# Mutating a helical minibinder against a SUKH-1 family protein

An acidic protein surface with hydrophobic patches poses an awkward chemical problem. A binder has to cover the nonpolar side chains without stripping water from the neighbouring carboxylates and leaving them unpaired. The site here was of that kind, on an SMI1/KNR4 family (SUKH-1) protein from Eubacterium ruminantium. All the structures and binding effects below were computed, and none was measured.

Target sequence: MSLSECITILEELYEKDIKIKEGCEEESKRFQVPDKLRDFYSLFQSIKMPFGRIYPIDEGLEMSQDEPFKSEGWFCFGQDDYFSFWLCKNTPDSEGMSFTAWDHEMEEEIDDPAFGSIEEFLLFLSDEYMDSELATMCKVYVSGYCREAMKEMMEVKKAFHSPVSMLDLKDKATKGTCMIKEGFHYYQARKIIRELNLKYLKVTLKKTKEWY

Starting binder: MVEEILREVREIRRLLERYGSRLPPGAYIKVSRIIYKLLEAIRSGEVPPAQVSFEYRRFLRSSAFRRLLAIVASS

This is the structural model for those sequences.
Amino acid sequence: MSLSECITILEELYEKDIKIKEGCEEESKRFQVPDKLRDFYSLFQSIKMPFGRIYPIDEGLEMSQDEPFKSEGWFCFGQDDYFSFWLCKNTPDSEGMSFTAWDHEMEEEIDDPAFGSIEEFLLFLSDEYMDSELATMCKVYVSGYCREAMKEMMEVKKAFHSPVSMLDLKDKATKGTCMIKEGFHYYQARKIIRELNLKYLKVTLKKTKEWY
Amino acid sequence: MVEEILREVREIRRLLERYGSRLPPGAYIKVSRIIYKLLEAIRSGEVPPAQVSFEYRRFLRSSAFRRLLAIVASS
């Protein structure tokens, strides 16, 4: 998988909740970063995602001067919103592994690198985030039922694991809006709606707040 | 390293079988899914050992697993 393909996947998943700043190939050549991050910084300055952020190159260079990164040969290129730093080994290990995360509150030492590419690393963290209790939740609603929408309604009900009966769905979604599921992962729901590619039905999502 | 992780994941699966009904359904599903993923990664041999270790350590810190531990400790 290429870096461009990885970023496209993340953009499709997170849409307006991912912030990407374009990079500059000239800047990536000026600064000393691990080879496995050079392509990233040639294309991107920074990325902010719901599960963390990748620093601009100058911020990463500054963070990497701290211990234990400097003495152990790590470049600190990002972090989550808690206590984990995202690290790239300056020299890949014998298996080509370079990327890991270190929770400096819960882990005394930085473990061996676990991923060979930033793509694999980011996609792992994205998958983990989408299944976590920290992910945004939503209510799922359907409207626009008509005779031609019967097959689509069955597919929507199956995809969201809706407990609402087909009779209730037809009755409520013909002239109004029917809530078909509560407490669904928001970004997963957006993925499902895109994959279904509905022609007749409209599926809408309402983000929920934890304290509600 | 992988052998020890395998042994520990199997023990966690046994704990989930014994105590899992006390978990919220979402937490039960998450712990069950991660256990399955780790066991498949180990059995296939296609996932690097360092990545298995990374995934396992993150699972141990997850809120779903910590809820299971709290239930076990209170029993």

The binder had 75 residues, so every residue mentioned with a higher number belongs to the target. Its helix 3 lay across the target's Ala114, Phe115 and Phe124, while helices 2 and 4 approached Asp131 and Glu133. Each mutant was made from the incumbent, the best design up to that point, and compared with it.

## Gly26 to Pro and Arg57 to Lys

With Gly26 changed to Pro and Arg57 to Lys, computed binding stayed about level. Position 26, in helix 2, had no lasting contact with the target in either form. On helix 3, Arg57 had formed salt bridges with the target's Glu107 and Asp111, and the shorter lysine retained only the one to Asp111. Binder Arg61 also let go of Asp103. These losses apparently cost little, and the starting design remained the incumbent.

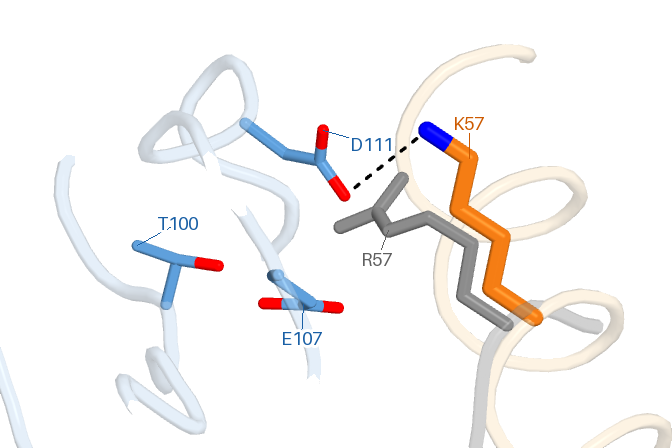
Arg57 to Lys near Thr100, Glu107 and Asp111, with the old side chain in gray, the new one in orange and target residues in blue. Throughout, dashed lines are the polar contacts of just the one model drawn; the discussion ignores those that don't recur across predictions.

## Arg33 to Tyr and Lys37 to Trp

Mutating Arg33 to Tyr and Lys37 to Trp, both in helix 2, was expected to reduce affinity sharply. Arg33 had paired with the target's Asp131, whereas Lys37 had no consistent partner. The mutant could not be placed reliably on the target. Trading positive charges for bulky rings beside an acidic surface was a plausible cause, though the blame could not be divided. Neither mutation was kept.

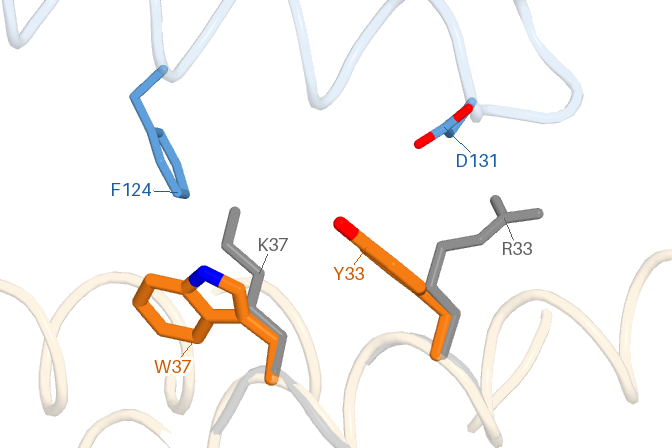
Arg33 to Tyr and Lys37 to Trp, overlaid on the incumbent's pose, with target Phe124 and Asp131.

## Gln51 to Thr and Glu55 to Met

The mutant carrying Gln51 to Thr and Glu55 to Met, on helix 3, was predicted to bind more tightly. Threonine still rested against the target's Phe115, as glutamine had, and added a hydrogen bond to the backbone of Ala114. Methionine took over the glutamate's contact with Phe124, probably a better match for an aromatic face than a carboxylate. Either mutation could have supplied the gain, which came despite Ala50 easing off Ala114 and Arg61 leaving Asp103. This mutant became the incumbent.

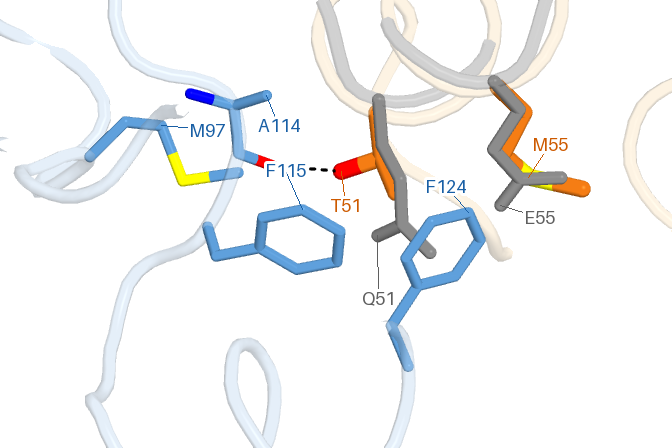
Gln51 to Thr and Glu55 to Met with target Met97, Ala114, Phe115 and Phe124.

## Gly26 to Pro alone

On its own, Gly26 to Pro made no appreciable difference to predicted affinity. The position again stayed clear of the target, and binder Lys30 replaced Arg67 as the salt-bridge partner of Glu133. Proline's rigidity seemed tolerated here without offering anything, so the glycine stayed.

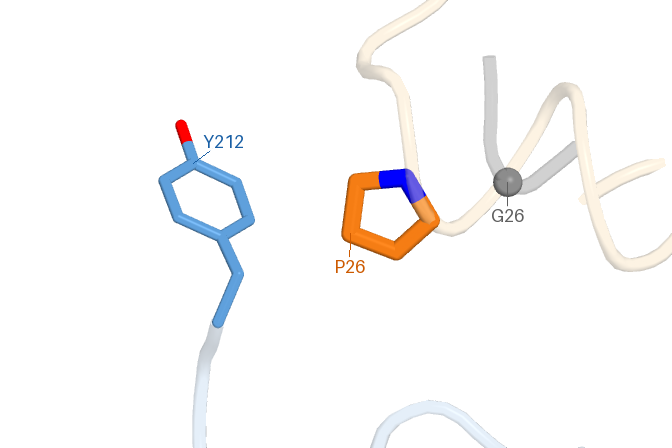
Gly26 to Pro, shown with target Tyr212.

## Arg33 to Ser and Arg58 to Ala

Computed binding went down steeply when Arg33 was mutated to Ser and Arg58 to Ala. Serine no longer reached the target's Asp131. Alanine, on helix 3, still touched Phe124 but gave up the arginine's packing and salt bridge with Glu128. Farther away, Ser63 and Arg67 of helix 4 released Glu133, and a new hydrogen bond from Ser53 to Asp111 evidently did not compensate. The loss of charge pairing probably mattered, although neither arginine was tested alone. Both were retained.

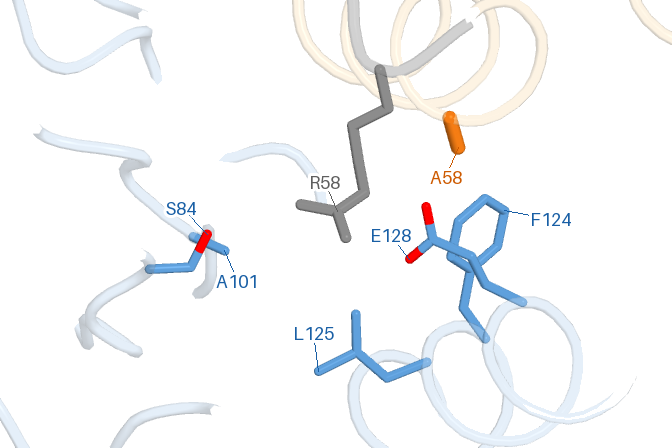
Arg58 to Ala among target Ser84, Ala101, Phe124, Leu125 and Glu128.

## Phe54 to Met and Arg57 to Gln

Phe54 to Met, combined with Arg57 to Gln, was predicted to make binding far weaker. Phe54 had sat in the middle of the helix 3 interface, against the target's Ala101, Ala114, Phe115 and Phe124, while Arg57 paired with Asp111. No trustworthy complex emerged for the mutant. Exchanging a flat ring for a flexible chain could have been responsible, as could removing the charge, and the pair was discarded.

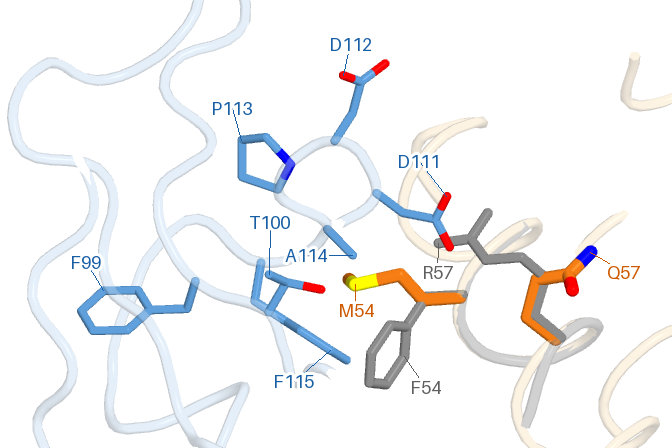
Phe54 to Met and Arg57 to Gln, overlaid on the incumbent's pose, with target Phe99, Thr100 and Asp111 through Phe115.

## Ala50 to Gly

Trimming Ala50 to Gly was expected to reduce affinity. Both residues only grazed the target's Pro113 and Ala114, so the contacts offered no explanation. Glycine is a poor helix former and may have loosened this end of helix 3. Alanine was kept.

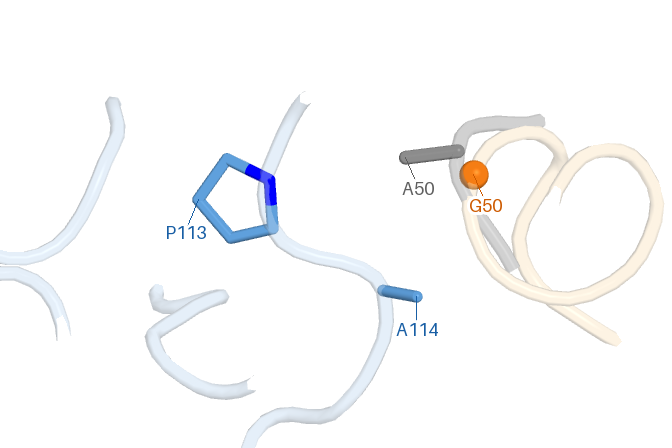
Ala50 to Gly beside target Pro113 and Ala114.

## Arg61 to Glu

Mutating Arg61 to Glu, on helix 3, sent computed binding up. Glutamate preserved the packing against the target's Met106 and Glu107, but it forfeited the salt bridge to Glu107 and put a negative charge near both that residue and Asp103. One helical turn away, binder Arg57 gained hydrogen bonds to Thr100 and the Ala101 backbone and settled against Glu107. Perhaps the neighbouring arginines had been competing for the same acidic patch, and removing one relieved the crowding of positive charge. The Glu61 mutant took over as incumbent.

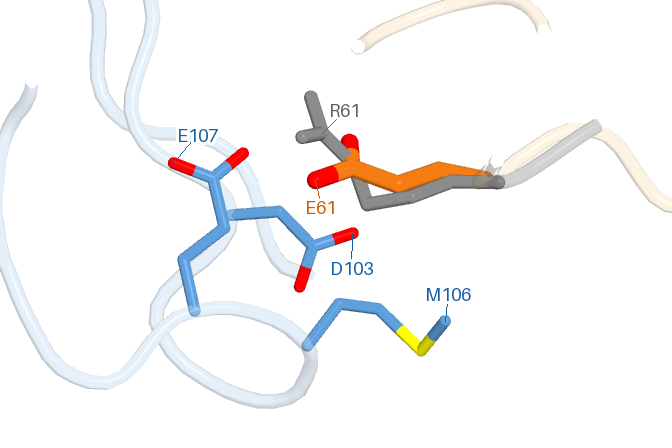
Arg61 to Glu facing target Asp103, Met106 and Glu107.

## Glu61 to Leu

Glu61 to Leu left predicted affinity essentially unchanged. Leucine lay against the target's Met106 and Glu107 without the charge repulsion, while Arg57 lost its hydrogen bonds to Thr100 and Ala101. These effects may have cancelled. The result suggested that position 61 needed no negative charge, and that packing without a positive one was enough. Glu61 remained in the incumbent.

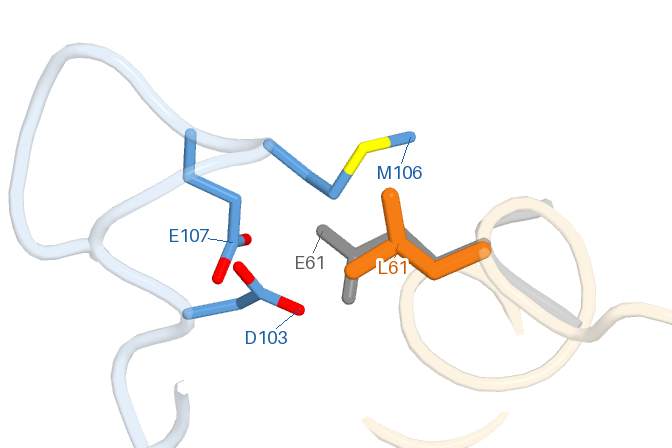
Glu61 to Leu facing target Asp103, Met106 and Glu107.

## Thr51 to Gln and Glu61 to Arg

A mutant that reverted Thr51 to Gln and Glu61 to Arg was predicted to bind more weakly. Gln51 kept the contact with the target's Phe115 but lacked the hydrogen bond to Ala114. Arg61 recovered its salt bridge to Glu107, while Arg57 lost its packing there and its hydrogen bonds to Thr100 and Ala101. This agreed with the earlier preference for Glu over Arg, though it did not isolate the threonine's contribution. The incumbent stood.

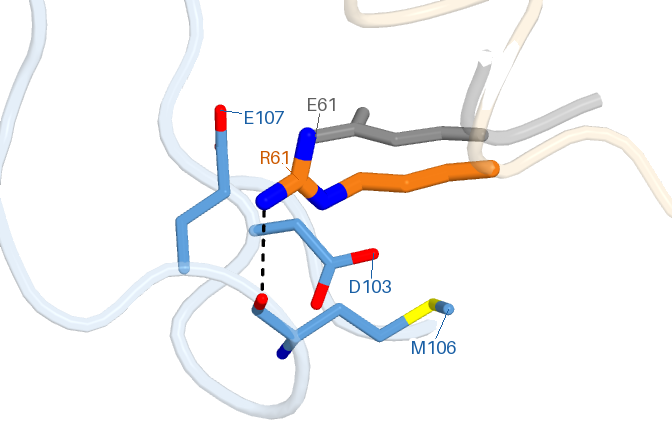
Glu61 to Arg facing target Asp103, Met106 and Glu107.

## Thr51 to Asp

With Thr51 mutated to Asp, computed binding fell a long way. Threonine had offered both a hydrogen bond to the target's Ala114 backbone and a nonpolar surface for Phe115, and the mutant found no dependable binding position. Since neutral glutamine had been accommodated here, the likely trouble was a carboxylate forced to shed water beside an aromatic ring. The mutation was dropped.

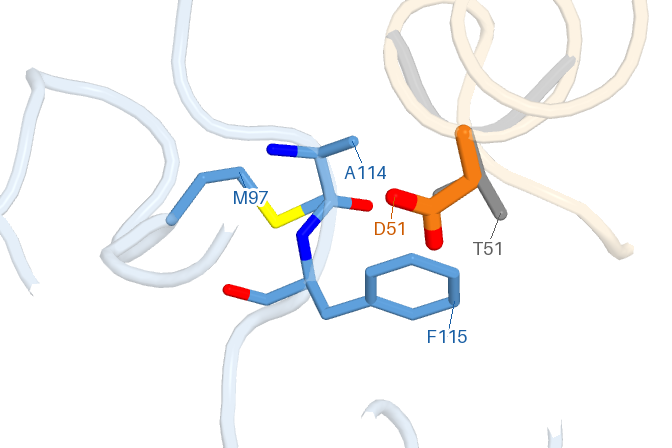
Thr51 to Asp, overlaid on the incumbent's pose, with target Met97, Ala114 and Phe115.

## Glu61 to Asp

Shortening Glu61 to Asp was expected to reduce affinity greatly. The mutant's placement was too uncertain for its contacts to be read. Arg, Glu and Leu had all packed against the target's Met106 and Glu107. Aspartate may have had too little aliphatic chain to do so, while still bringing a repulsive charge, and it also suits helices less well. Glutamate stayed.

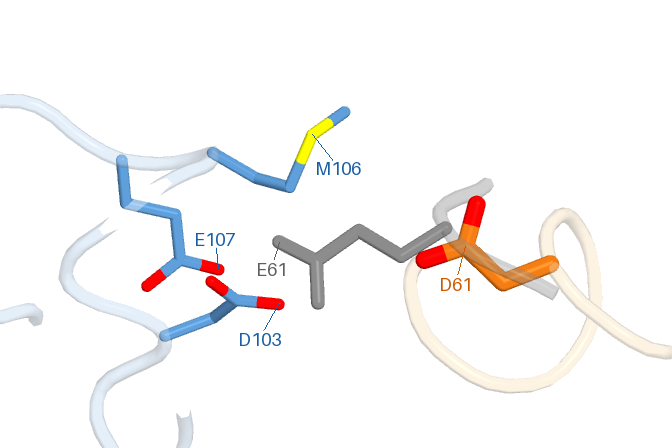
Glu61 to Asp with target Asp103, Met106 and Glu107.

## Ile29 to His and Arg57 to Lys

Together, Ile29 to His and Arg57 to Lys were expected to enhance affinity. Position 29, in helix 2, made no persistent target contact before or after. Lys57 held the salt bridges to Glu107 and Asp111 but lost the arginine's hydrogen bonds to Thr100 and Ala101, and binder Phe54 slipped off Thr100. The contacts did not account for the gain, and neither mutation could be credited alone. Both passed into the new incumbent.

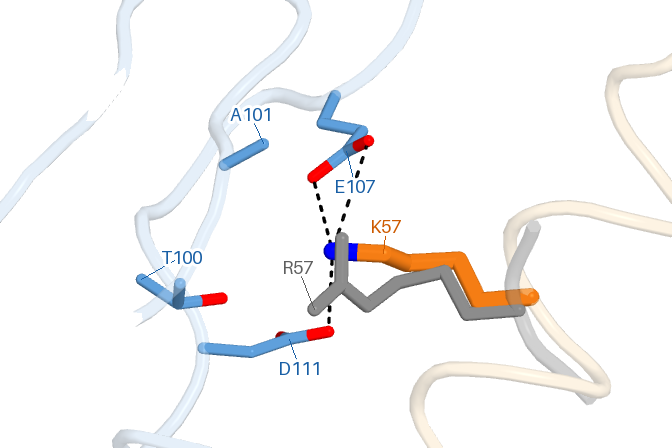
Arg57 to Lys with target Thr100, Ala101, Glu107 and Asp111.

## Phe54 to Ile

The Phe54 to Ile mutant was predicted to bind much more weakly. The phenyl ring had spanned the target's Ala101, Ala114, Phe115 and Phe124, and without it the model gave no convincing arrangement of the complex. As with the methionine-containing mutant, hydrophobicity alone seemed insufficient, probably because a smaller aliphatic group could not cover the same surface. Phe54 was retained.

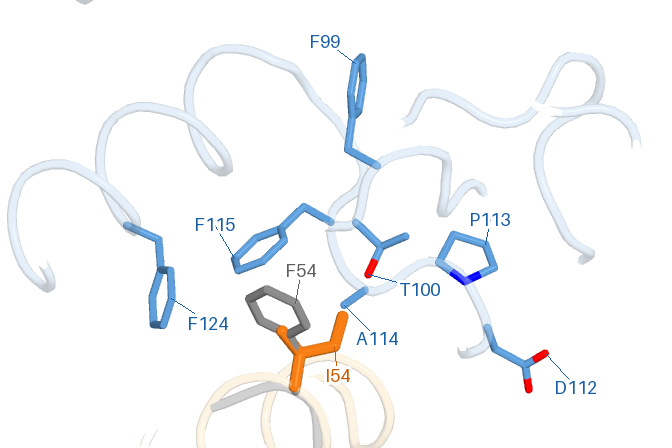
Phe54 to Ile, overlaid on the incumbent's pose, with target Phe99, Thr100, Asp112 through Phe115, and Phe124.

## Lys30 to Tyr

Computed binding went up with Lys30 to Tyr, in helix 2. In the incumbent, the lysine had leaned on the target's Asp131 without forming a salt bridge, and tyrosine extended that contact to Ser132. Nearby, the backbone of binder Ala27 gained a hydrogen bond to Glu133, as did Ser63, and His29 came against the target's His185. The broad ring may have helped seat helix 2 more closely. The mutation was kept.

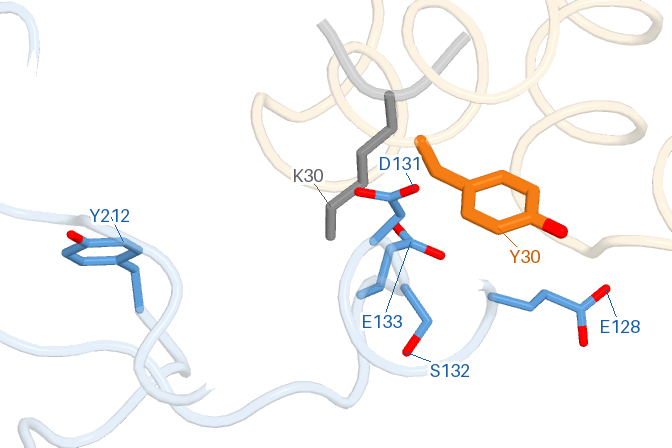
Lys30 to Tyr with target Glu128, Asp131, Ser132, Glu133 and Tyr212.

## The final design and what the target favored

The Tyr30 mutant was the best design of the run. It differed from the start by His29, Tyr30, Thr51, Met55, Lys57 and Glu61, had a confidently modelled interface, and was predicted to bind far more tightly.

Final binder: MVEEILREVREIRRLLERYGSRLPPGAYHYVSRIIYKLLEAIRSGEVPPATVSFMYKRFLESSAFRRLLAIVASS

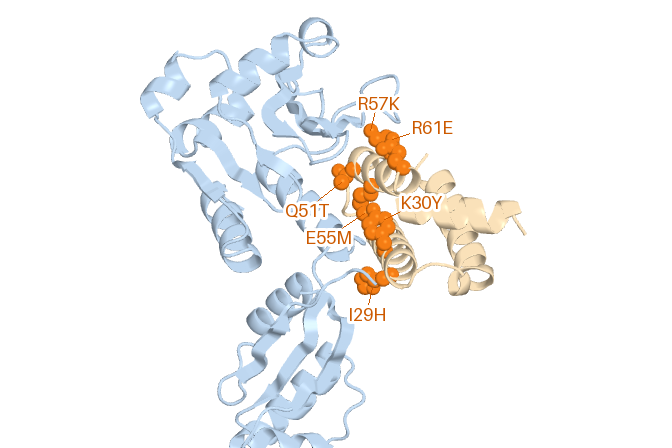
The final complex, with the target in pale blue, the binder in pale orange and the side chains that differ from the start as orange spheres.

The predictions favored a hydrophobic centre on helix 3, built around the ring of Phe54 against the target's Ala101, Ala114, Phe115 and Phe124. Beside it they favored a neutral hydrogen-bonding residue at 51 and a nonpolar one at 55, although Thr and Met were only introduced together. Around that centre, the better models had long, positive side chains: Arg33 for Asp131, Arg58 for Glu128, and Lys or Arg at 57 for Glu107 and Asp111. In the final model Lys37 also paired with Asp127 and Asp131, and Arg67 with Glu133.

The predictions did not reward positive charge everywhere. Position 61 did better with Glu or Leu against Met106 and Glu107, and position 30 with Tyr across Asp131 and Ser132. They argued against Asp at 51 or 61, Gly at 50, smaller aliphatic residues at 54 and, on the evidence of double mutants alone, stripping away the basic residues that faced the target's acidic rim.